# Mutating a minibinder against a head vertex assembly chaperone

The target was a head vertex assembly chaperone from unclassified Caudoviricetes, possibly a single domain of it.

Target sequence: MNLETFEETIHDQLTRLGGEVVSTVKPETRGYTVKLSVDSDMYDVTKFYTESDVATYSPQLVRAQVTNLYKALCQKVLDRNVGEGVLCLM

Starting binder: SRKSIYRNFKRVLNSKALRRLQRRLSPSQINLFKAIVRRLAKALGEEFDEDDEDEELEDDVADVKIDIIVRFIKRRSQ

Predicted starting complex, target first:
Amino acid sequence: MNLETFEETIHDQLTRLGGEVVSTVKPETRGYTVKLSVDSDMYDVTKFYTESDVATYSPQLVRAQVTNLYKALCQKVLDRNVGEGVLCLM
Amino acid sequence: SRKSIYRNFKRVLNSKALRRLQRRLSPSQINLFKAIVRRLAKALGEEFDEDDEDEELEDDVADVKIDIIVRFIKRRSQ
């Protein structure tokens, strides 16, 4: 994919999943760092993509990778916001 | 984000996706999930209405949310 399509693929997938998660694509010397964040960067997950990765990956593969990052981010948020006291209810 | 968690969990609980969630969790695990949603509602000052079914989730979006719930509940119910 070209970079524009790569960024659009990530953004569109996150919009479908919840719309509350912000993506950033930061250029690095050898590729791009993709960051998913929520609550003004209080929680984030990152993945590095080489220039070759962006150029060769299908939109389907990138959507699956973004979904896995989204799941990981959601577990971080849950662990920090719901874990305490839940067992006491049982 | 407790409010965001509450809205996402409530959407699954009040949607057709609940039947799919029930296939992956035991009855006691479903009760735990419901208890978490009720506790979040109380903490947020929200009225939780279990009969409010106003939004549809795309199947693949619902699957993602179900996966998140299942992993979280199983980790908490061991």
């Amino acid at each position: 994919m070209n970079l524009e399509t790569f960024e659009e693929t990530i953004h569109d997938q996150l919009t479908r999943l919840g719309g509350e998660v912000v993506s950033t694509v930061k250029p690095e010397t050898r590729g791009y760092t993709v960051k998913l964040s929520v609550d003004s960067d209080m929680y984030d997950v990152t993945k590095f993509y080489t220039e070759s990765d962006v150029a060769t990956y299908s939109p389907q593969l990138v959507r699956a990778q973004v979904t896995n990052l989204y799941k990981a981010l959601c577990q971080k948020v849950l662990d920090r916001n719901v874990g305490e006291g839940v067992l006491c209810l049982m | 984000s407790r409010k965001s968690i509450y809205r996402n969990f409530k959407r699954v609980l009040n949607s057709k996706a609940l039947r799919r969630l029930q296939r992956r969790l035991s009855p006691s695990q479903i009760n735990l999930f419901k208890a978490i949603v009720r506790r979040l509602a109380k903490a947020l000052g929200e009225e939780f209405d279990e009969d409010d079914e106003d939004e549809e989730l795309e199947d693949d979006v619902a699957d993602v949310k179900i996966d998140i719930i299942v992993r979280f509940i199983k980790r908490r119910s061991q």

All structures were modelled, and the effects on binding were predicted from those models rather than measured.

## Step 1: R71E and R75K

R71E with R75K scored above the starting design and became the baseline. On binder helix 4, E71 still packed against target Q75, while K75 kept the salt bridge to target D79 but lost arginine's hydrogen bond to Q75. The contacts did not explain the gain.

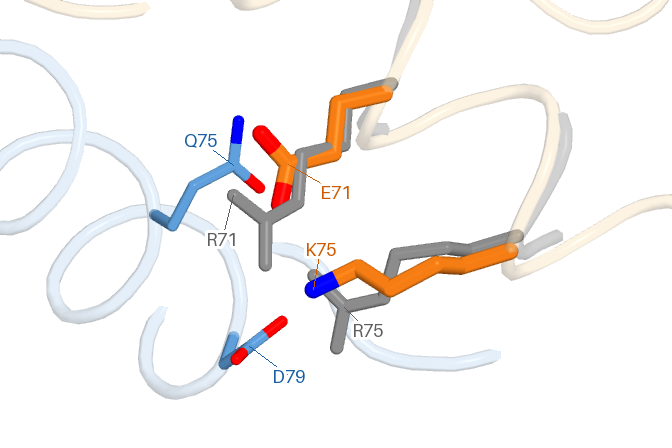
R71E and R75K with target Q75 and D79; old side chains are gray, new ones orange and target residues blue. Throughout, dashed lines are the polar contacts of just the one model drawn; the text goes by what most predictions agree on, which may be fewer bonds.

## Step 2: R2S and E58D

The calculation disfavored R2S with E58D. The pose shifted, and S2 in helix 1 hydrogen-bonded to target D39 where arginine had packed against target N81. In a binder loop, the shorter D58 lost glutamate's salt bridge to target R16, possibly for lack of reach.

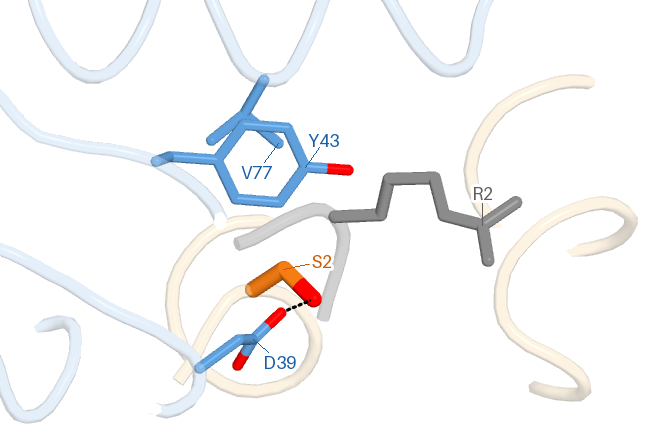
R2S with target D39, Y43 and V77, the old binder overlaid on the new pose.

## Step 3: V64W and R76V

V64W with R76V scored far below the baseline. No reliable binding pose emerged. In helix 4, V64 had nestled among target L17, T67, Y70 and K71, whereas R76 had only grazed the target. Tryptophan may have been too bulky for the valine's site.

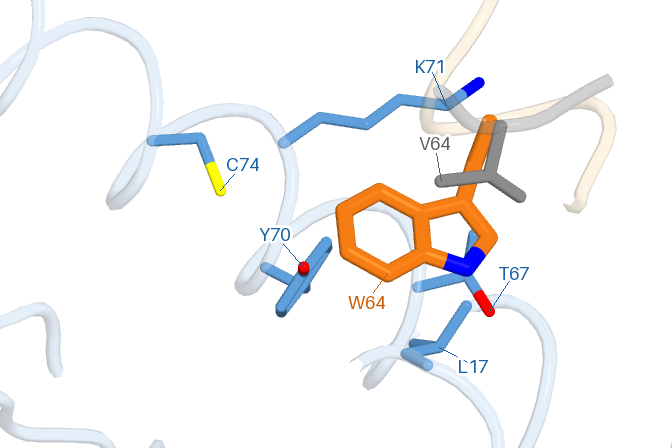
V64W overlaid on the earlier pose, with target L17, T67, Y70 and K71.

## Step 4: R2F and D67N

With R2F and D67N, the design was expected to be a much weaker binder. F2 packed against target N81 as arginine had. In helix 4, uncharged N67 lost aspartate's salt bridge and packing with target K71, a plausible source of the penalty.

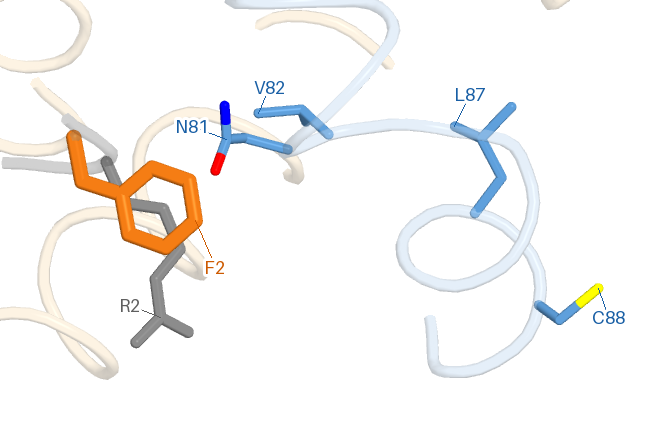
R2F with target N81, V82, L87 and C88.

## Step 5: S28E and R39A

S28E with R39A, both in helix 3, was predicted to be neutral and was not kept. Position 28 made no lasting contact either way. Binder position 39 traded packing against target G85 for V86 and L89, so its long side chain seemed dispensable here.

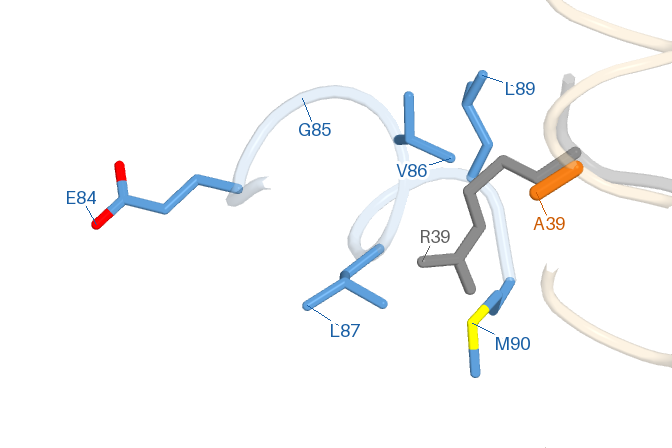
R39A with target G85, V86 and L89.

## Step 6: R2Q and L40V

R2Q with L40V scored below the baseline. Binder R2 had rested against target N81, and L40 in helix 3 against target V82. Neither shorter replacement held a steady contact, so lost packing probably contributed.

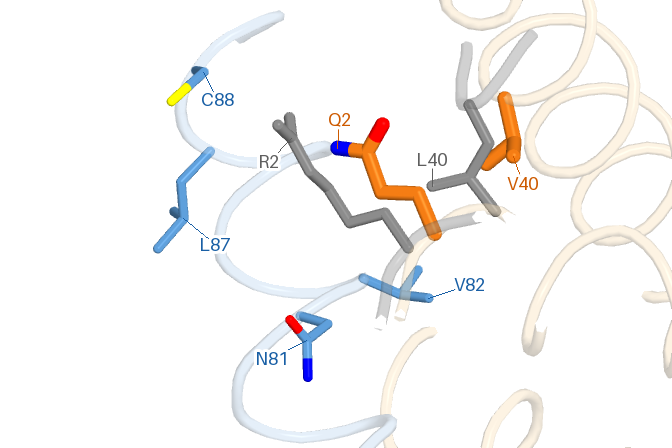
R2Q and L40V with target N81 and V82.

## Step 7: I36Y and K65Y

I36Y with K65Y was predicted to be beneficial and became the new baseline. In helix 3, Y36 kept isoleucine's contact with target V82 and added L87. In helix 4, Y65 exchanged lysine's hydrogen bond to the target L17 backbone for packing and a hydrogen bond with target Y70. The pose shifted, and binder S1 paired with the backbone of target G19 and E20. Either ring, or the new pose, could have supplied the gain.

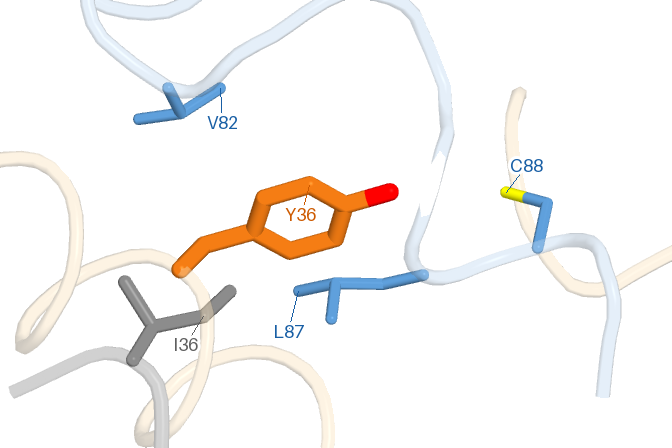
I36Y with target V82, L87 and C88.

## Step 8: L40F and R76F

L40F with R76F scored level with the baseline and was not adopted. Binder F40 extended leucine's packing from target N81 to V77, L78 and V82. F76 lost arginine's contacts with target D79 and C88, although binder K75 picked up the D79 salt bridge. Gains and losses may have cancelled.

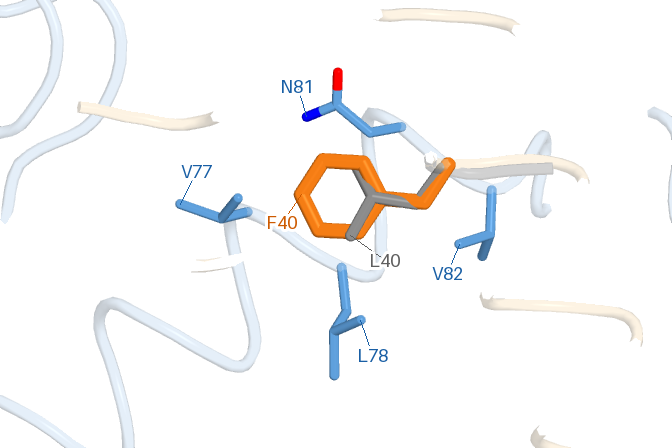
L40F with target V77, L78, N81 and V82.

## Step 9: R2L and V64F

R2L with V64F was predicted to be deleterious. In the baseline pose, binder R2 now packed against target D39, Y43 and V77, salt-bridged to D39 and hydrogen-bonded to N81. Leucine retained the packing but none of the polar bonds. Binder F64 touched the same residues as valine, so its bulk found no new partner.

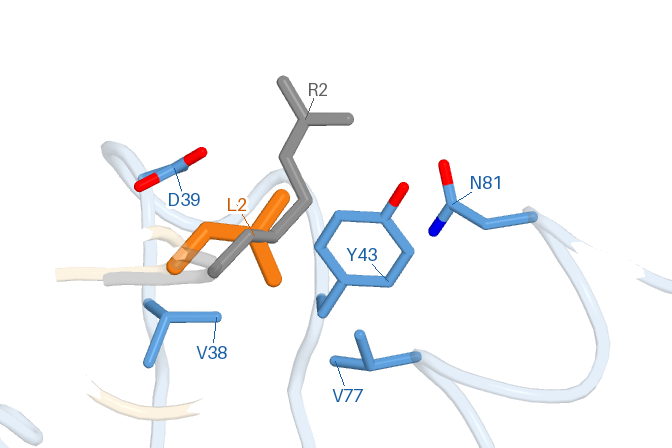
R2L with target V38, D39, Y43, V77 and N81.

## Step 10: V64A and F72Y

The calculation disfavored V64A with F72Y. Binder A64 only brushed the site valine had filled. In helix 4, Y72 stayed against target L78 and replaced packing on D79 with a hydrogen bond, which apparently could not offset the lost hydrophobic contact.

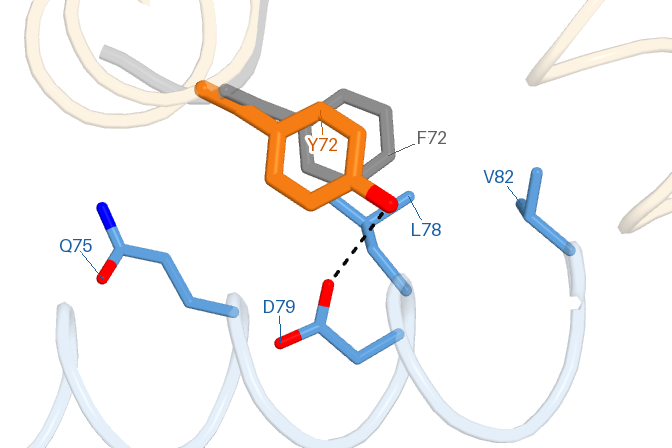
F72Y with target Q75, L78, D79 and V82.

## Step 11: Y36I and Y65F

Y36I with Y65F was expected to give a weaker binder. Binder I36 packed against target V82 and V86 but no longer L87. F65 stayed against target Y70 but lacked the hydroxyl for tyrosine's hydrogen bond. Either loss could have mattered.

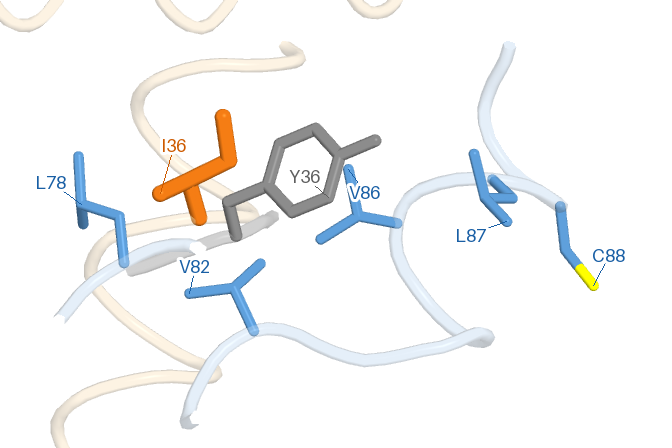
Y36I with target V82, V86 and L87.

## Step 12: S1A and R2Q

S1A with R2Q scored far below the baseline. At the binder's N-terminus, A1 lost serine's hydrogen bonds to target G19 and E20, instead contacting E20, V38 and D39. Q2 still hydrogen-bonded to target D39 and N81 but lost the salt bridge and the V77 packing. Precise polar pairing seemed to matter at this end.

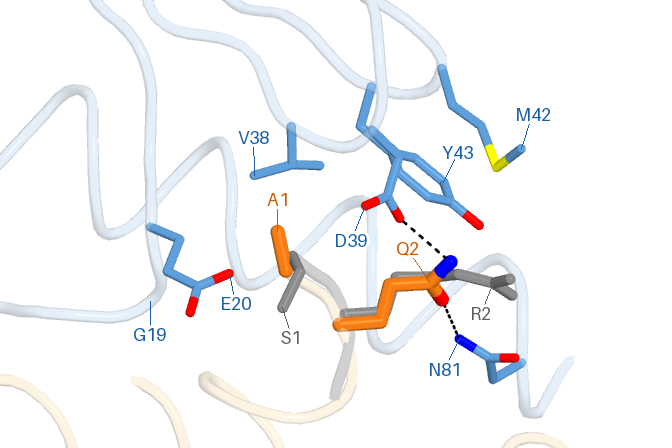
S1A and R2Q with target G19, E20, D39 and N81.

## Step 13: D67W and I68S

D67W with I68S was predicted to be strongly deleterious. Binder W67 lay against target K71 but could not replace aspartate's salt bridge. Next along helix 4, the small, polar S68 kept a backbone hydrogen bond to target Q75 but lost isoleucine's packing on K71 and C74. Both losses were plausible causes.

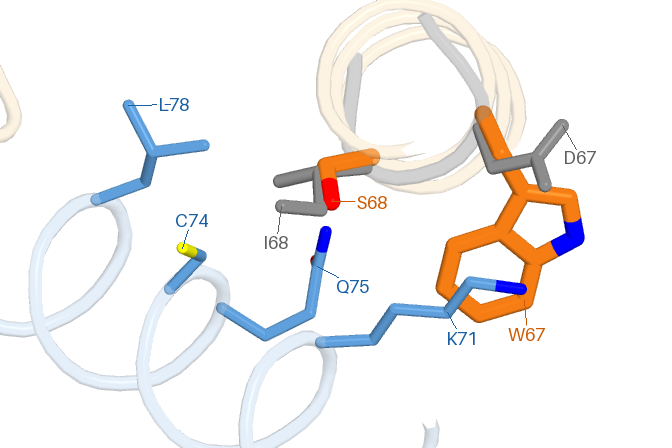
D67W and I68S with target K71, C74 and Q75.

## Step 14: F9I and A35V

F9I with A35V was predicted to be neutral, and the baseline stood. In helix 1, I9 packed against target L78 as phenylalanine had, suggesting that a ring was unnecessary. In helix 3, V35 firmed up alanine's glancing contact with target L87, without net benefit.

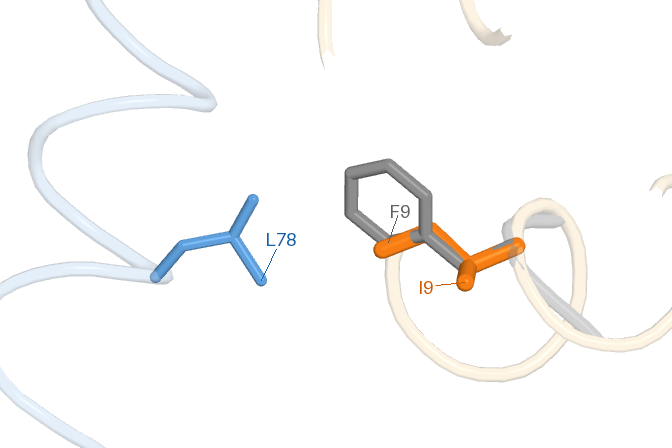
F9I with target L78.

## Step 15: I5R and V61A

The calculation strongly disfavored I5R with V61A. In helix 1, I5 had packed against target C74, whereas R5 turned to G19 and salt-bridged to E20. In helix 4, A61 largely lost valine's contact with target L17. The pose shifted and binder S1 lost its bonds to G19 and E20. A new charge pair seemed a poor trade for these losses.

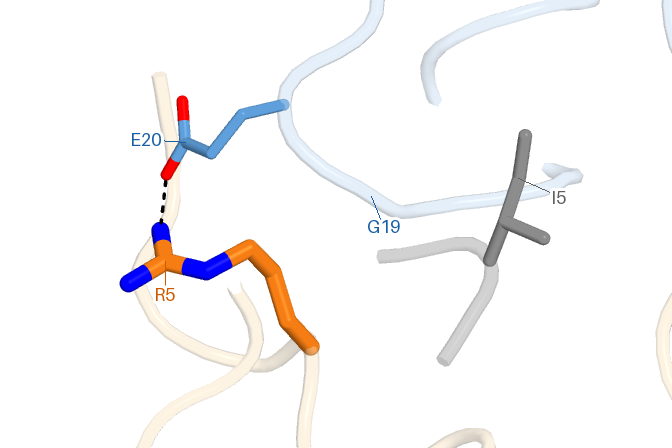
I5R with target G19 and E20, the old binder overlaid on the new pose.

## Step 16: A43H and F72M

A43H with F72M was expected to give a much weaker binder. In helix 3, H43 packed against target N81, which alanine had only grazed. Binder M72 kept target L78 but traded D79 for Q75, and binder F33 lost its L78 contact. Flexible methionine may have supported this patch less well than a rigid ring.

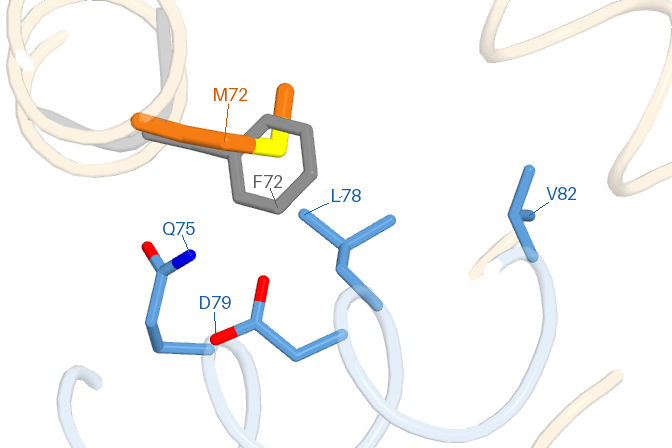
F72M with target Q75, L78, D79 and V82.

## Step 17: N8L and A43H

N8L with A43H scored about the same as the baseline and was dropped. Position 8 in helix 1 only skimmed the target with either side chain, and binder H43 met target V86 in a shifted pose. Histidine's tolerance here pointed to F72M as the larger problem in step 16, though neither was tested alone.

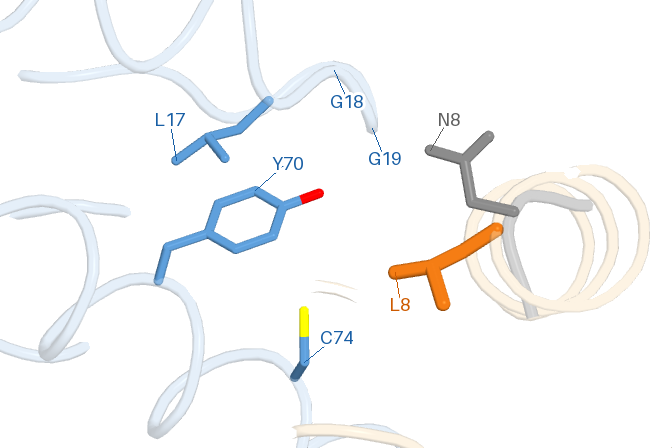
N8L with target L17, G18, G19, Y70 and C74.

## Step 18: S4H and Y36F

S4H with Y36F scored below the baseline. In helix 1, H4 hydrogen-bonded to target Y70 instead of the G19 backbone, and binder S1 also lost its bond to G19. Binder F36 kept target V82 but lost L87. Histidine may have crowded the N-terminal pairing, though the change at 36 could also have contributed.

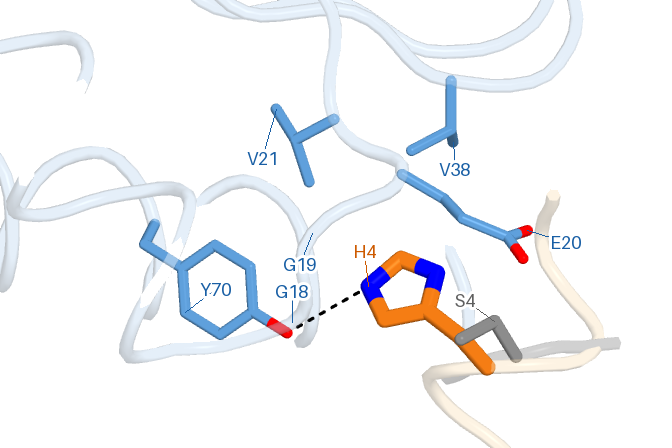
S4H with target G18, G19, E20 and Y70.

## Final design

The best design was the step 7 baseline, carrying I36Y, K65Y, R71E and R75K. It scored far above the start, with a confidently modelled interface.

Final binder: SRKSIYRNFKRVLNSKALRRLQRRLSPSQINLFKAYVRRLAKALGEEFDEDDEDEELEDDVADVYIDIIVEFIKKRSQ

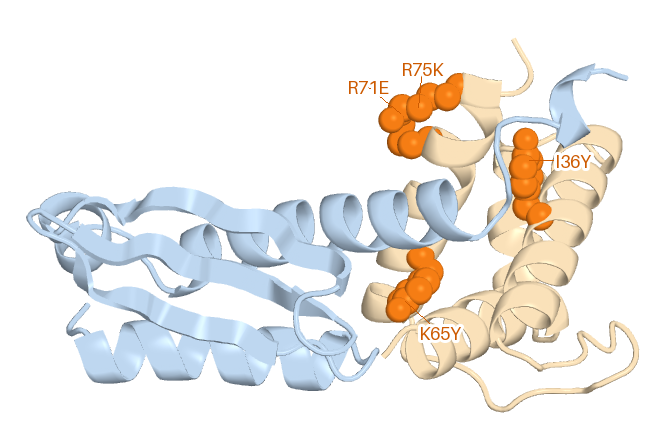
The final complex, with the target pale blue, the binder pale orange and the mutated side chains as orange spheres.

## What the predictions favored

Because mutations came in pairs, single-residue preferences remained inferences. The predictions favored a hydrophobic center: binder V61 on target L17, a medium-sized V64 among target L17, T67, Y70 and K71, binder I5 and I68 on target C74, and binder F72 on target L78. Tyrosines were preferred at binder positions 36 and 65, reaching target V82 and L87, and Y70, respectively.

Around that center, the calculation favored matched polar groups: small serines at binder positions 1 and 4 against target G19 and E20, binder R2 on target D39, and binder D60 and D67 opposite target R16 and K71. Binder positions 8, 9, 28, 35, 39 and 43 appeared more tolerant.

The changes to avoid were those found in disfavored designs: replacing binder R2, removing the charge at 67, enlarging or shrinking V64, making I5 or I68 polar, and replacing F72 or either interface tyrosine.